The target is a PLAT domain-containing protein from Bacteroidales. Its binding site is a stretch of strands and adjoining loops, where exposed hydrophobic side chains lie among basic ones.

Target sequence: MTRSTVSSCHSLKIIPLSRVSRFARIKSRVVMLILGSEDDAVAVPGSVKVSTTSDNGIIKKKITFERSDVSDSTADALEGYKVSRLIATYVDESGKRRVAGSPDWPLSLDYSIGDGVFSVTLQGEDTAPDAFLMD

Starting binder, an 80-residue helical minibinder: GFSRAQNRRMHRRFLRALDELRRREDEDAPMVLRERRRMEKAFRRHGSLPRAIAHVAPGVPDPELREFMEILSLVIAARA

No binding measurements enter this document; all structures and effects are predictions.

## Candidate 1

Glu64→Met + Ile71→Tyr alters binder helix 4, where Glu64 grazes target Ile26 and Ile71 rests on target Arg22, Phe23, Ala24 and Val31. In this binder, the pair reduces predicted binding. Tyr71 keeps the same neighbours, which may have too little room for its ring, though the substitutions are not separated.

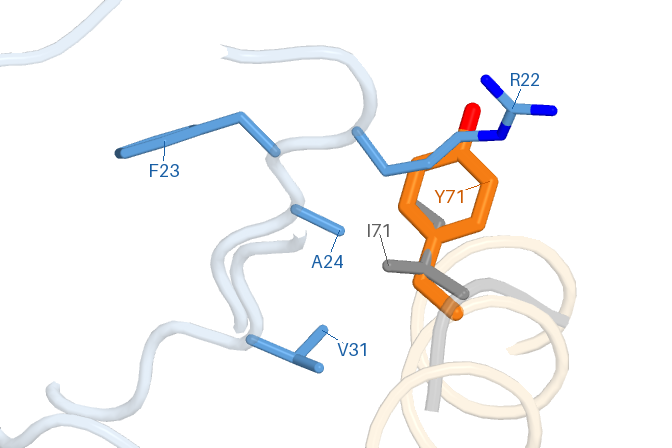
Ile71→Tyr, with the old side chain gray, the new one orange, and target Arg22, Phe23, Ala24 and Val31 blue. Dashes in these pictures mark polar contacts in a single prediction; the text counts only contacts that most of the models share.

## Candidate 2

Ile71→Trp + Leu74→Trp enlarges the same isoleucine and a helix 4 leucine lying against target Leu33. Bottom line on the pair: far poorer predicted binding. No reliable bound arrangement emerges, possibly because two indole rings keep the helix from seating.

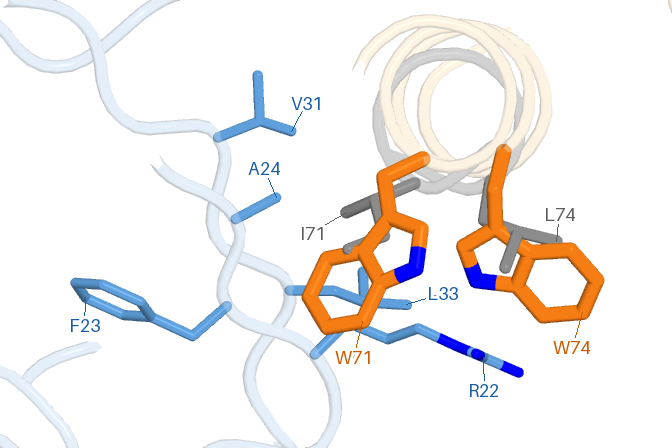
Ile71→Trp + Leu74→Trp with target Arg22, Phe23, Ala24, Val31 and Leu33.

## Candidate 3

Glu20→Gln + Leu33→Glu replaces a helix 1 salt-bridge partner of target Arg29 and the binder's own Leu33, which sits in helix 2 without lasting target contact. For this variant, the modelled interface binds about as well as before. Gln20 only brushes target Arg29 and Met134, suggesting that the bridge is dispensable.

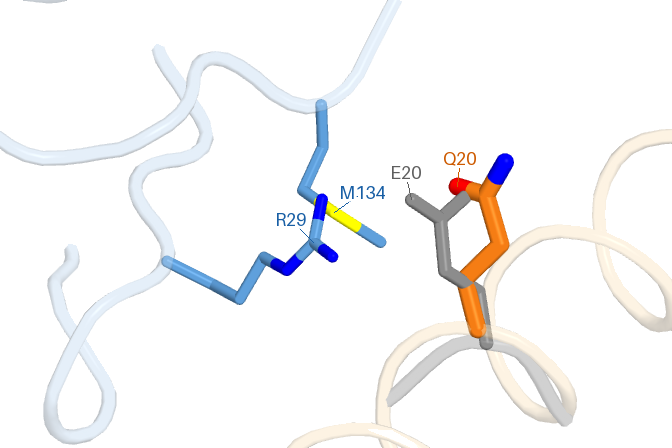
Glu20→Gln beside target Arg29 and Met134.

## Candidate 4

Ile71→Val trims one carbon from the side chain facing target Arg22, Phe23, Ala24 and Val31. The predicted call is enhanced binding, and this variant replaces the start as the current lead. Val71 keeps all those neighbours except Phe23, while binder Phe68 gains target Arg25 and binder Leu65 eases away from target Ile26. The smaller residue probably lets helix 4 settle more comfortably on the strands.

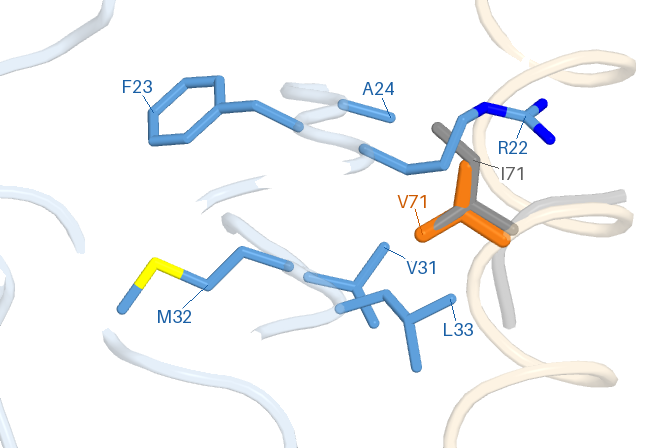
Ile71→Val with target Arg22 to Ala24 and Val31 to Leu33.

## Candidate 5

Glu64→Lys + Glu67→Leu + Ala78→Arg makes helix 4 more positive. Glu67 forms a salt bridge with target Arg22, while Glu64 and Ala78 skim target Ile26 and Leu33, respectively. In this binder, the set leaves predicted binding essentially unaltered. Leu67 meets target Ala24, and Arg78 lies on target Leu33 while hydrogen-bonding to the target backbone at Ile34 and Gly36. These gains may offset the lost bridge.

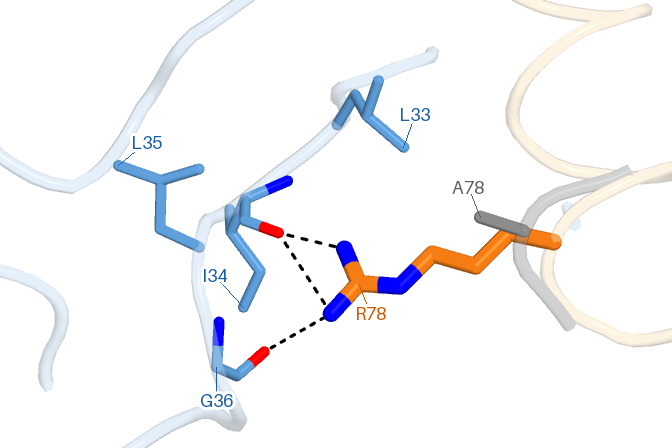
Ala78→Arg near target Leu33, Ile34, Leu35 and Gly36.

## Candidate 6

Arg38→Glu reverses a helix 2 charge that has no persistent target contact. Bottom line on this substitution: predicted binding unaffected. Glu38 also finds no partner, and is probably too remote to matter.

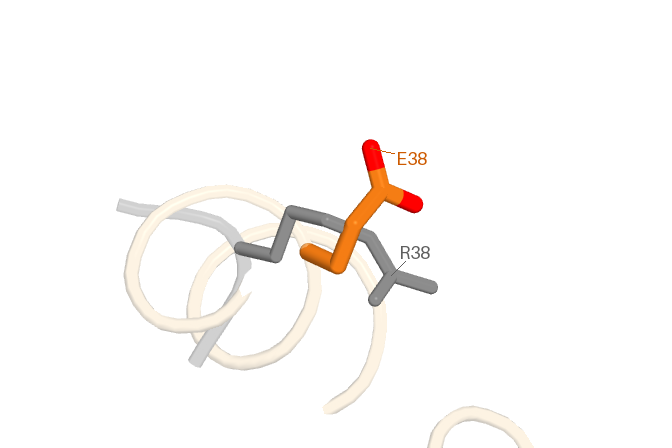
Arg38→Glu, with no target residue near enough to draw.

## Candidate 7

Leu65→Met + Phe68→Trp + Leu74→Met exchanges hydrophobic residues along helix 4. Phe68 nestles among target Ala24, Arg25, Ile26, Arg29, Val30, Val31 and Met134; Leu65 grazes target Ile26, and Leu74 contacts target Leu33. For this variant, the interface is predicted to bind much the same. Trp68 keeps most of that patch and hydrogen-bonds to the target Arg29 backbone. Met65 presses on target Ile26 and Met74 adds target Arg22, but binder Val75 loses target Val31, so the changes may balance.

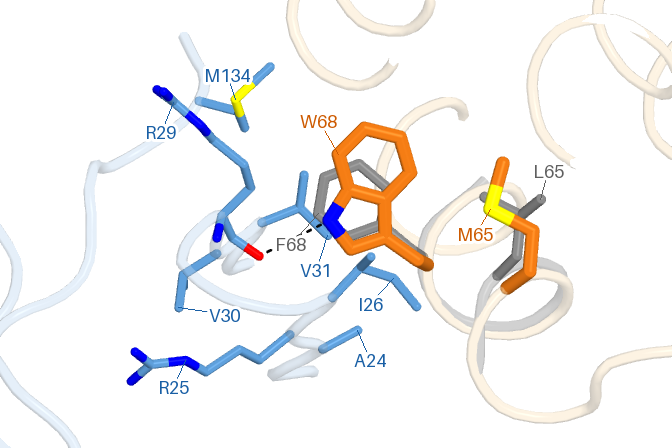
Phe68→Trp + Leu65→Met among target Ala24, Ile26, Arg29, Val31 and Met134.

## Candidate 8

Arg24→Gln + Phe68→Val shrinks that central phenylalanine and neutralises a helix 1 arginine close to the like charges of target Arg29 and Lys96. The prediction is enhanced binding, and the variant becomes the current lead. Gln24 hydrogen-bonds to target Arg29, while Val68 retains target Ala24, Arg25, Ile26, Val31 and Met134. Binder Glu64 and Leu65 close on target Ile26, and binder Glu67 on target Ala24, although binder Glu20 loses its salt bridge. Closer seating or reduced repulsion could contribute.

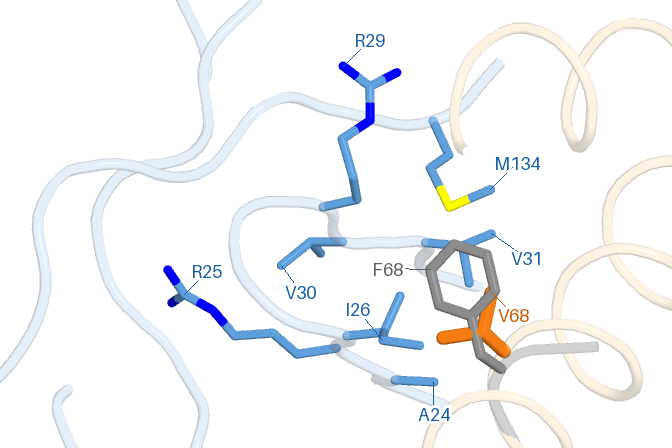
Phe68→Val among target Ala24, Ile26, Arg29, Val31 and Met134.

## Candidate 9

Asp28→Asn + Val68→Lys + Leu74→Val alters a helix 2 salt bridge to target Lys27, the central hydrophobic contact and a contact with target Leu33. Bottom line on the trio: much poorer computed binding. The binder cannot be placed with confidence. Burying a lysine in a hydrophobic patch near target Arg29 is a plausible cause, though it is not tested alone.

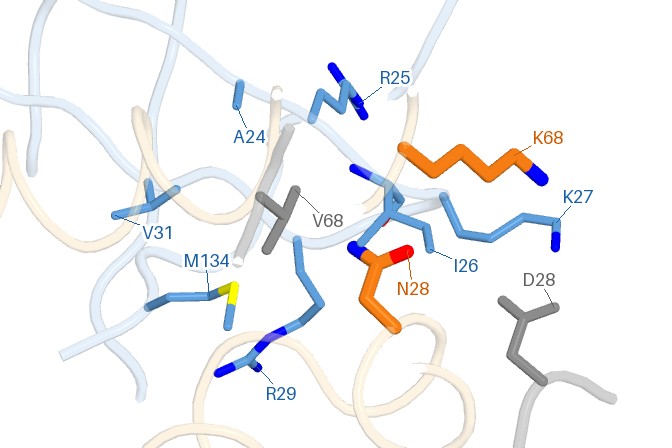
Val68→Lys + Asp28→Asn, laid onto the current lead's pose, with target Ile26, Lys27, Arg29 and Val31.

## Candidate 10

Gln24→Arg restores the original residue in place of the glutamine hydrogen-bonded to target Arg29. In this binder, the reversal does not appreciably alter predicted binding. Arg24 lies against target Arg29 and Lys96 despite their shared charge. This points to Phe68→Val as the likelier source of the gain in candidate 8.

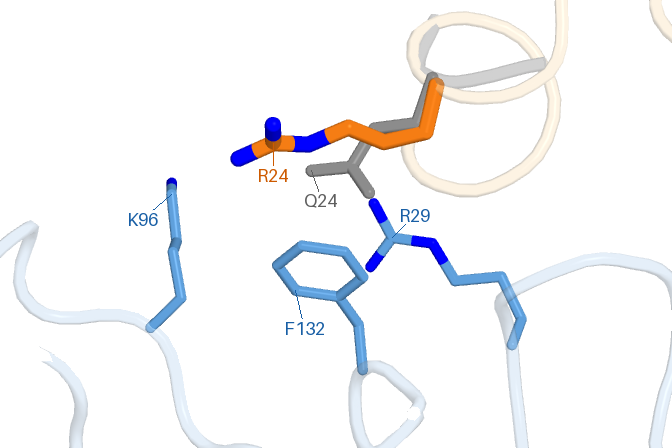
Gln24→Arg near target Arg29, Lys96 and Phe132.

## Candidate 11

Glu67→Lys + Glu70→Asp changes two helix 4 acids. Glu67 pairs with target Arg22 and touches target Ala24, while Glu70 only just reaches that arginine. For this variant, the interface is predicted to bind far worse. No dependable complex is obtained, perhaps because Lys67 turns attraction to target Arg22 into repulsion, a harsher change than the neutral leucine of candidate 5.

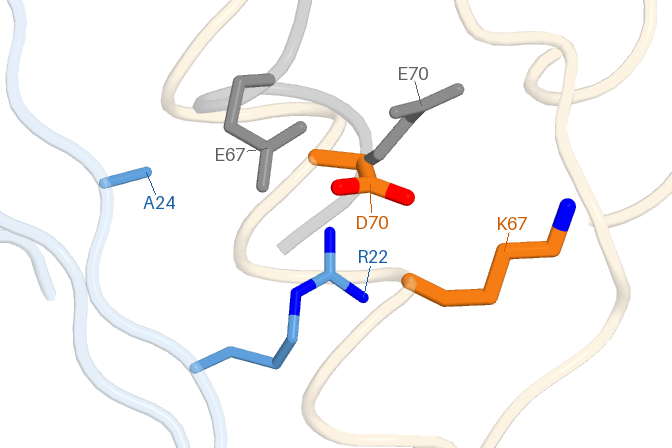
Glu67→Lys + Glu70→Asp, laid onto the current lead's pose, with target Arg22 and Ala24.

## Candidate 12

Leu21→Phe + Val75→Leu + Ala78→Phe adds bulk to helices 1 and 4. Leu21 contacts target Ile26 and Arg29, Val75 spans target Val31 and Leu33, and Ala78 skims the latter. The predicted call is reduced binding. Phe21 adds target Lys27, but Leu75 loses target Leu33 and Phe78 finds no stable partner, suggesting a poorer fit at the end of helix 4.

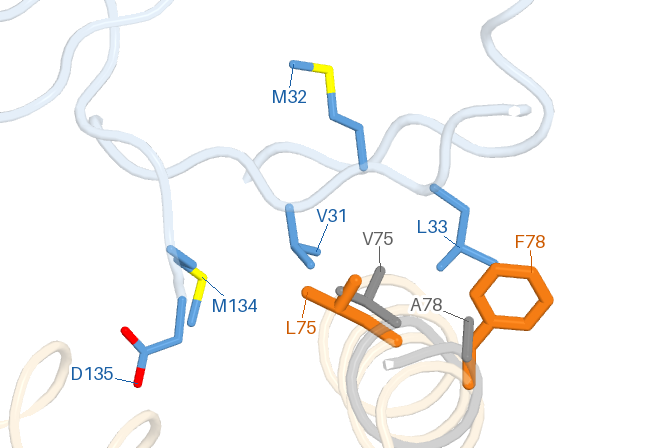
Val75→Leu + Ala78→Phe with target Val31, Met32, Leu33, Met134 and Asp135.

## Candidate 13

Asp26→Gly + Asp28→Leu + Val68→Phe removes two helix 2 acids and returns a ring to the patch around target Ile26 and Val31. Asp26 has no lasting target contact, whereas Asp28 pairs with target Lys27. In this binder, the combination boosts predicted binding and becomes the current lead. Gly26 stays off the target, Leu28 lies on target Ile26 and Lys27, and Phe68 regains target Arg29 and Val30. Binder Glu25 also gains a salt bridge to target Arg29. Wider hydrophobic cover may explain the gain, but no single substitution can be credited.

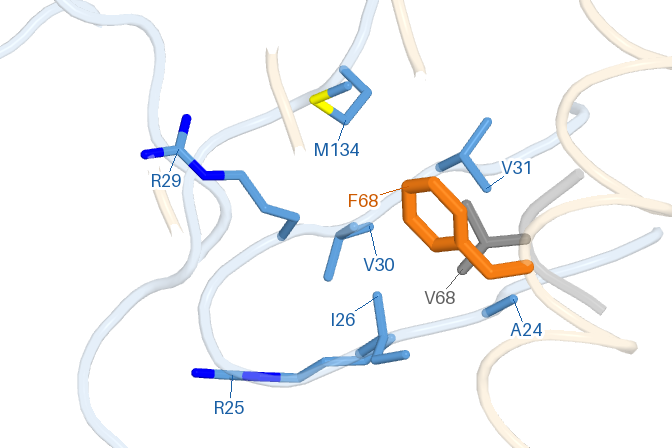
Val68→Phe among target Ala24, Ile26, Arg29, Val30, Val31 and Met134.

## Candidate 14

Gln24→Arg + Arg38→Glu replaces the hydrogen-bond partner of target Arg29 and the remote helix 2 arginine. Bottom line on the pair: predicted binding about the same. Arg24 again approaches target Arg29 and Lys96, while binder Val75 and Arg79 lose contacts with target Val31 and Asp135, respectively. Both substituted positions again appear tolerant.

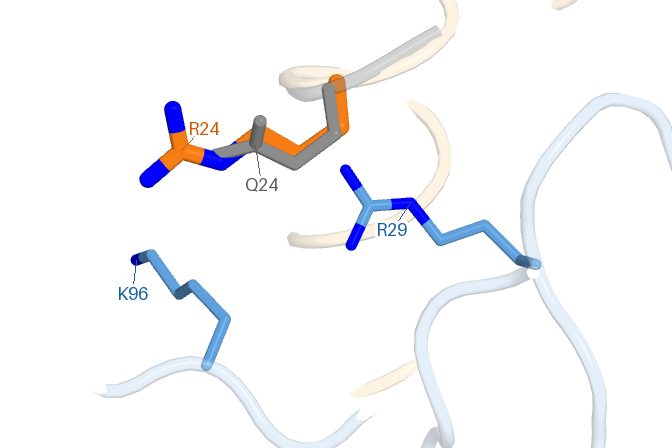
Gln24→Arg beside target Arg29 and Lys96.

## Candidate 15

Val71→Tyr places a ring where valine meets target Arg22, Ala24 and Val31. For this variant, the modelled interface binds worse. Tyr71 trades target Val31 for Phe23, and binder Glu67 loses its bridge to target Arg22. This isolated substitution supports a size limit at position 71.

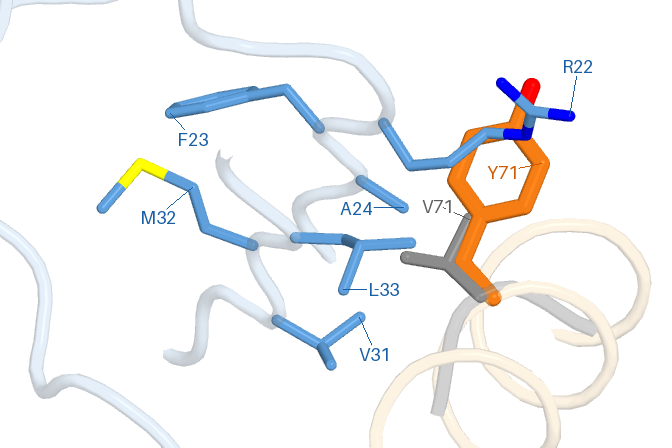
Val71→Tyr with target Arg22 to Ala24 and Val31 to Leu33.

## Candidate 16

Glu67→Asp + Val71→Ile shortens the acid paired with target Arg22 and enlarges the valine on target Arg22, Ala24 and Val31. The prediction is reduced binding. Both new residues keep those partners, though binder Leu74 loses target Arg22. The contacts explain little, but the result agrees with the preference for valine in candidate 4.

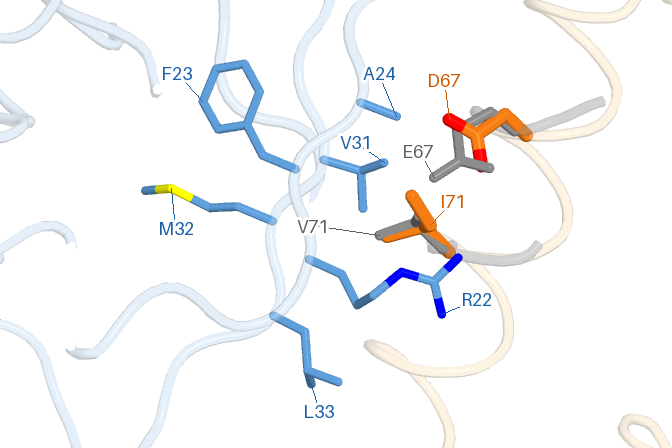
Val71→Ile + Glu67→Asp with target Arg22 to Ala24 and Val31 to Leu33.

## Candidate 17

Leu21→Trp + Val71→Trp + Leu72→Ile replaces the same valine and two leucines: Leu21 touches target Ile26 and Arg29, and Leu72 touches target Val31. In this binder, the set sharply reduces predicted binding. The binder shifts, Trp71 exchanges target Val31 for Ile26, and binder Glu25 loses its hydrogen bonds to target Ser28. Added bulk probably forces the shift, and new contacts, including a backbone hydrogen bond from Trp21 to target Arg29, seem not to compensate.

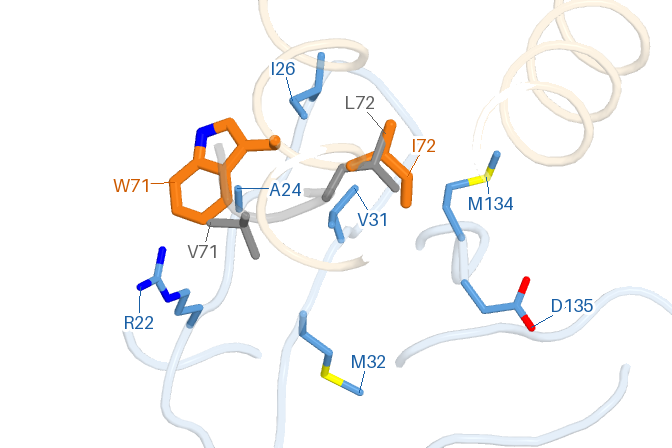
Val71→Trp + Leu72→Ile with target Arg22, Ala24, Ile26, Val31 and Met134.

## Final design and site preferences

Candidate 13 is the best overall, with a confidently modelled interface and far better predicted binding than the start. It carries Arg24→Gln + Asp26→Gly + Asp28→Leu + Ile71→Val.

Final sequence: GFSRAQNRRMHRRFLRALDELRRQEGELAPMVLRERRRMEKAFRRHGSLPRAIAHVAPGVPDPELREFMEVLSLVIAARA

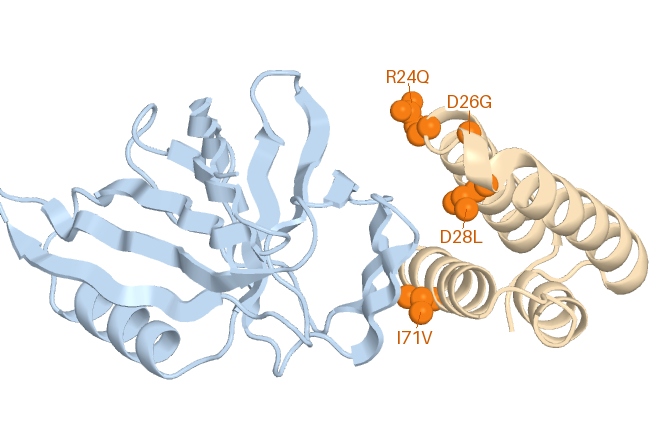
The final complex, with the target pale blue, the binder pale orange and side chains that differ from the start as orange spheres.

The predictions favor a compact hydrophobic face on binder helix 4. The clearest preference is at position 71, where valine outperforms isoleucine and tyrosine. Position 68 accepts phenylalanine, valine or tryptophan in the combinations tried, while binder Leu72 and Val75 cover target Val31, with Val75 also reaching target Leu33.

Around this core, the favored design sets binder Leu21, Leu28 and Leu65 against target Ile26. Its acids meet the basic rim: Glu25 engages target Ser28 and Arg29, Glu27 pairs with target Lys27, and Glu67 with target Arg22. Binder positions 20, 24, 33 and 38 tolerate the substitutions tried.

The main thing to avoid is a large ring at binder position 71. On the weaker evidence of combined substitutions, the predictions also disfavor lysine at 67 or 68 and added bulk across 21, 75 and 78.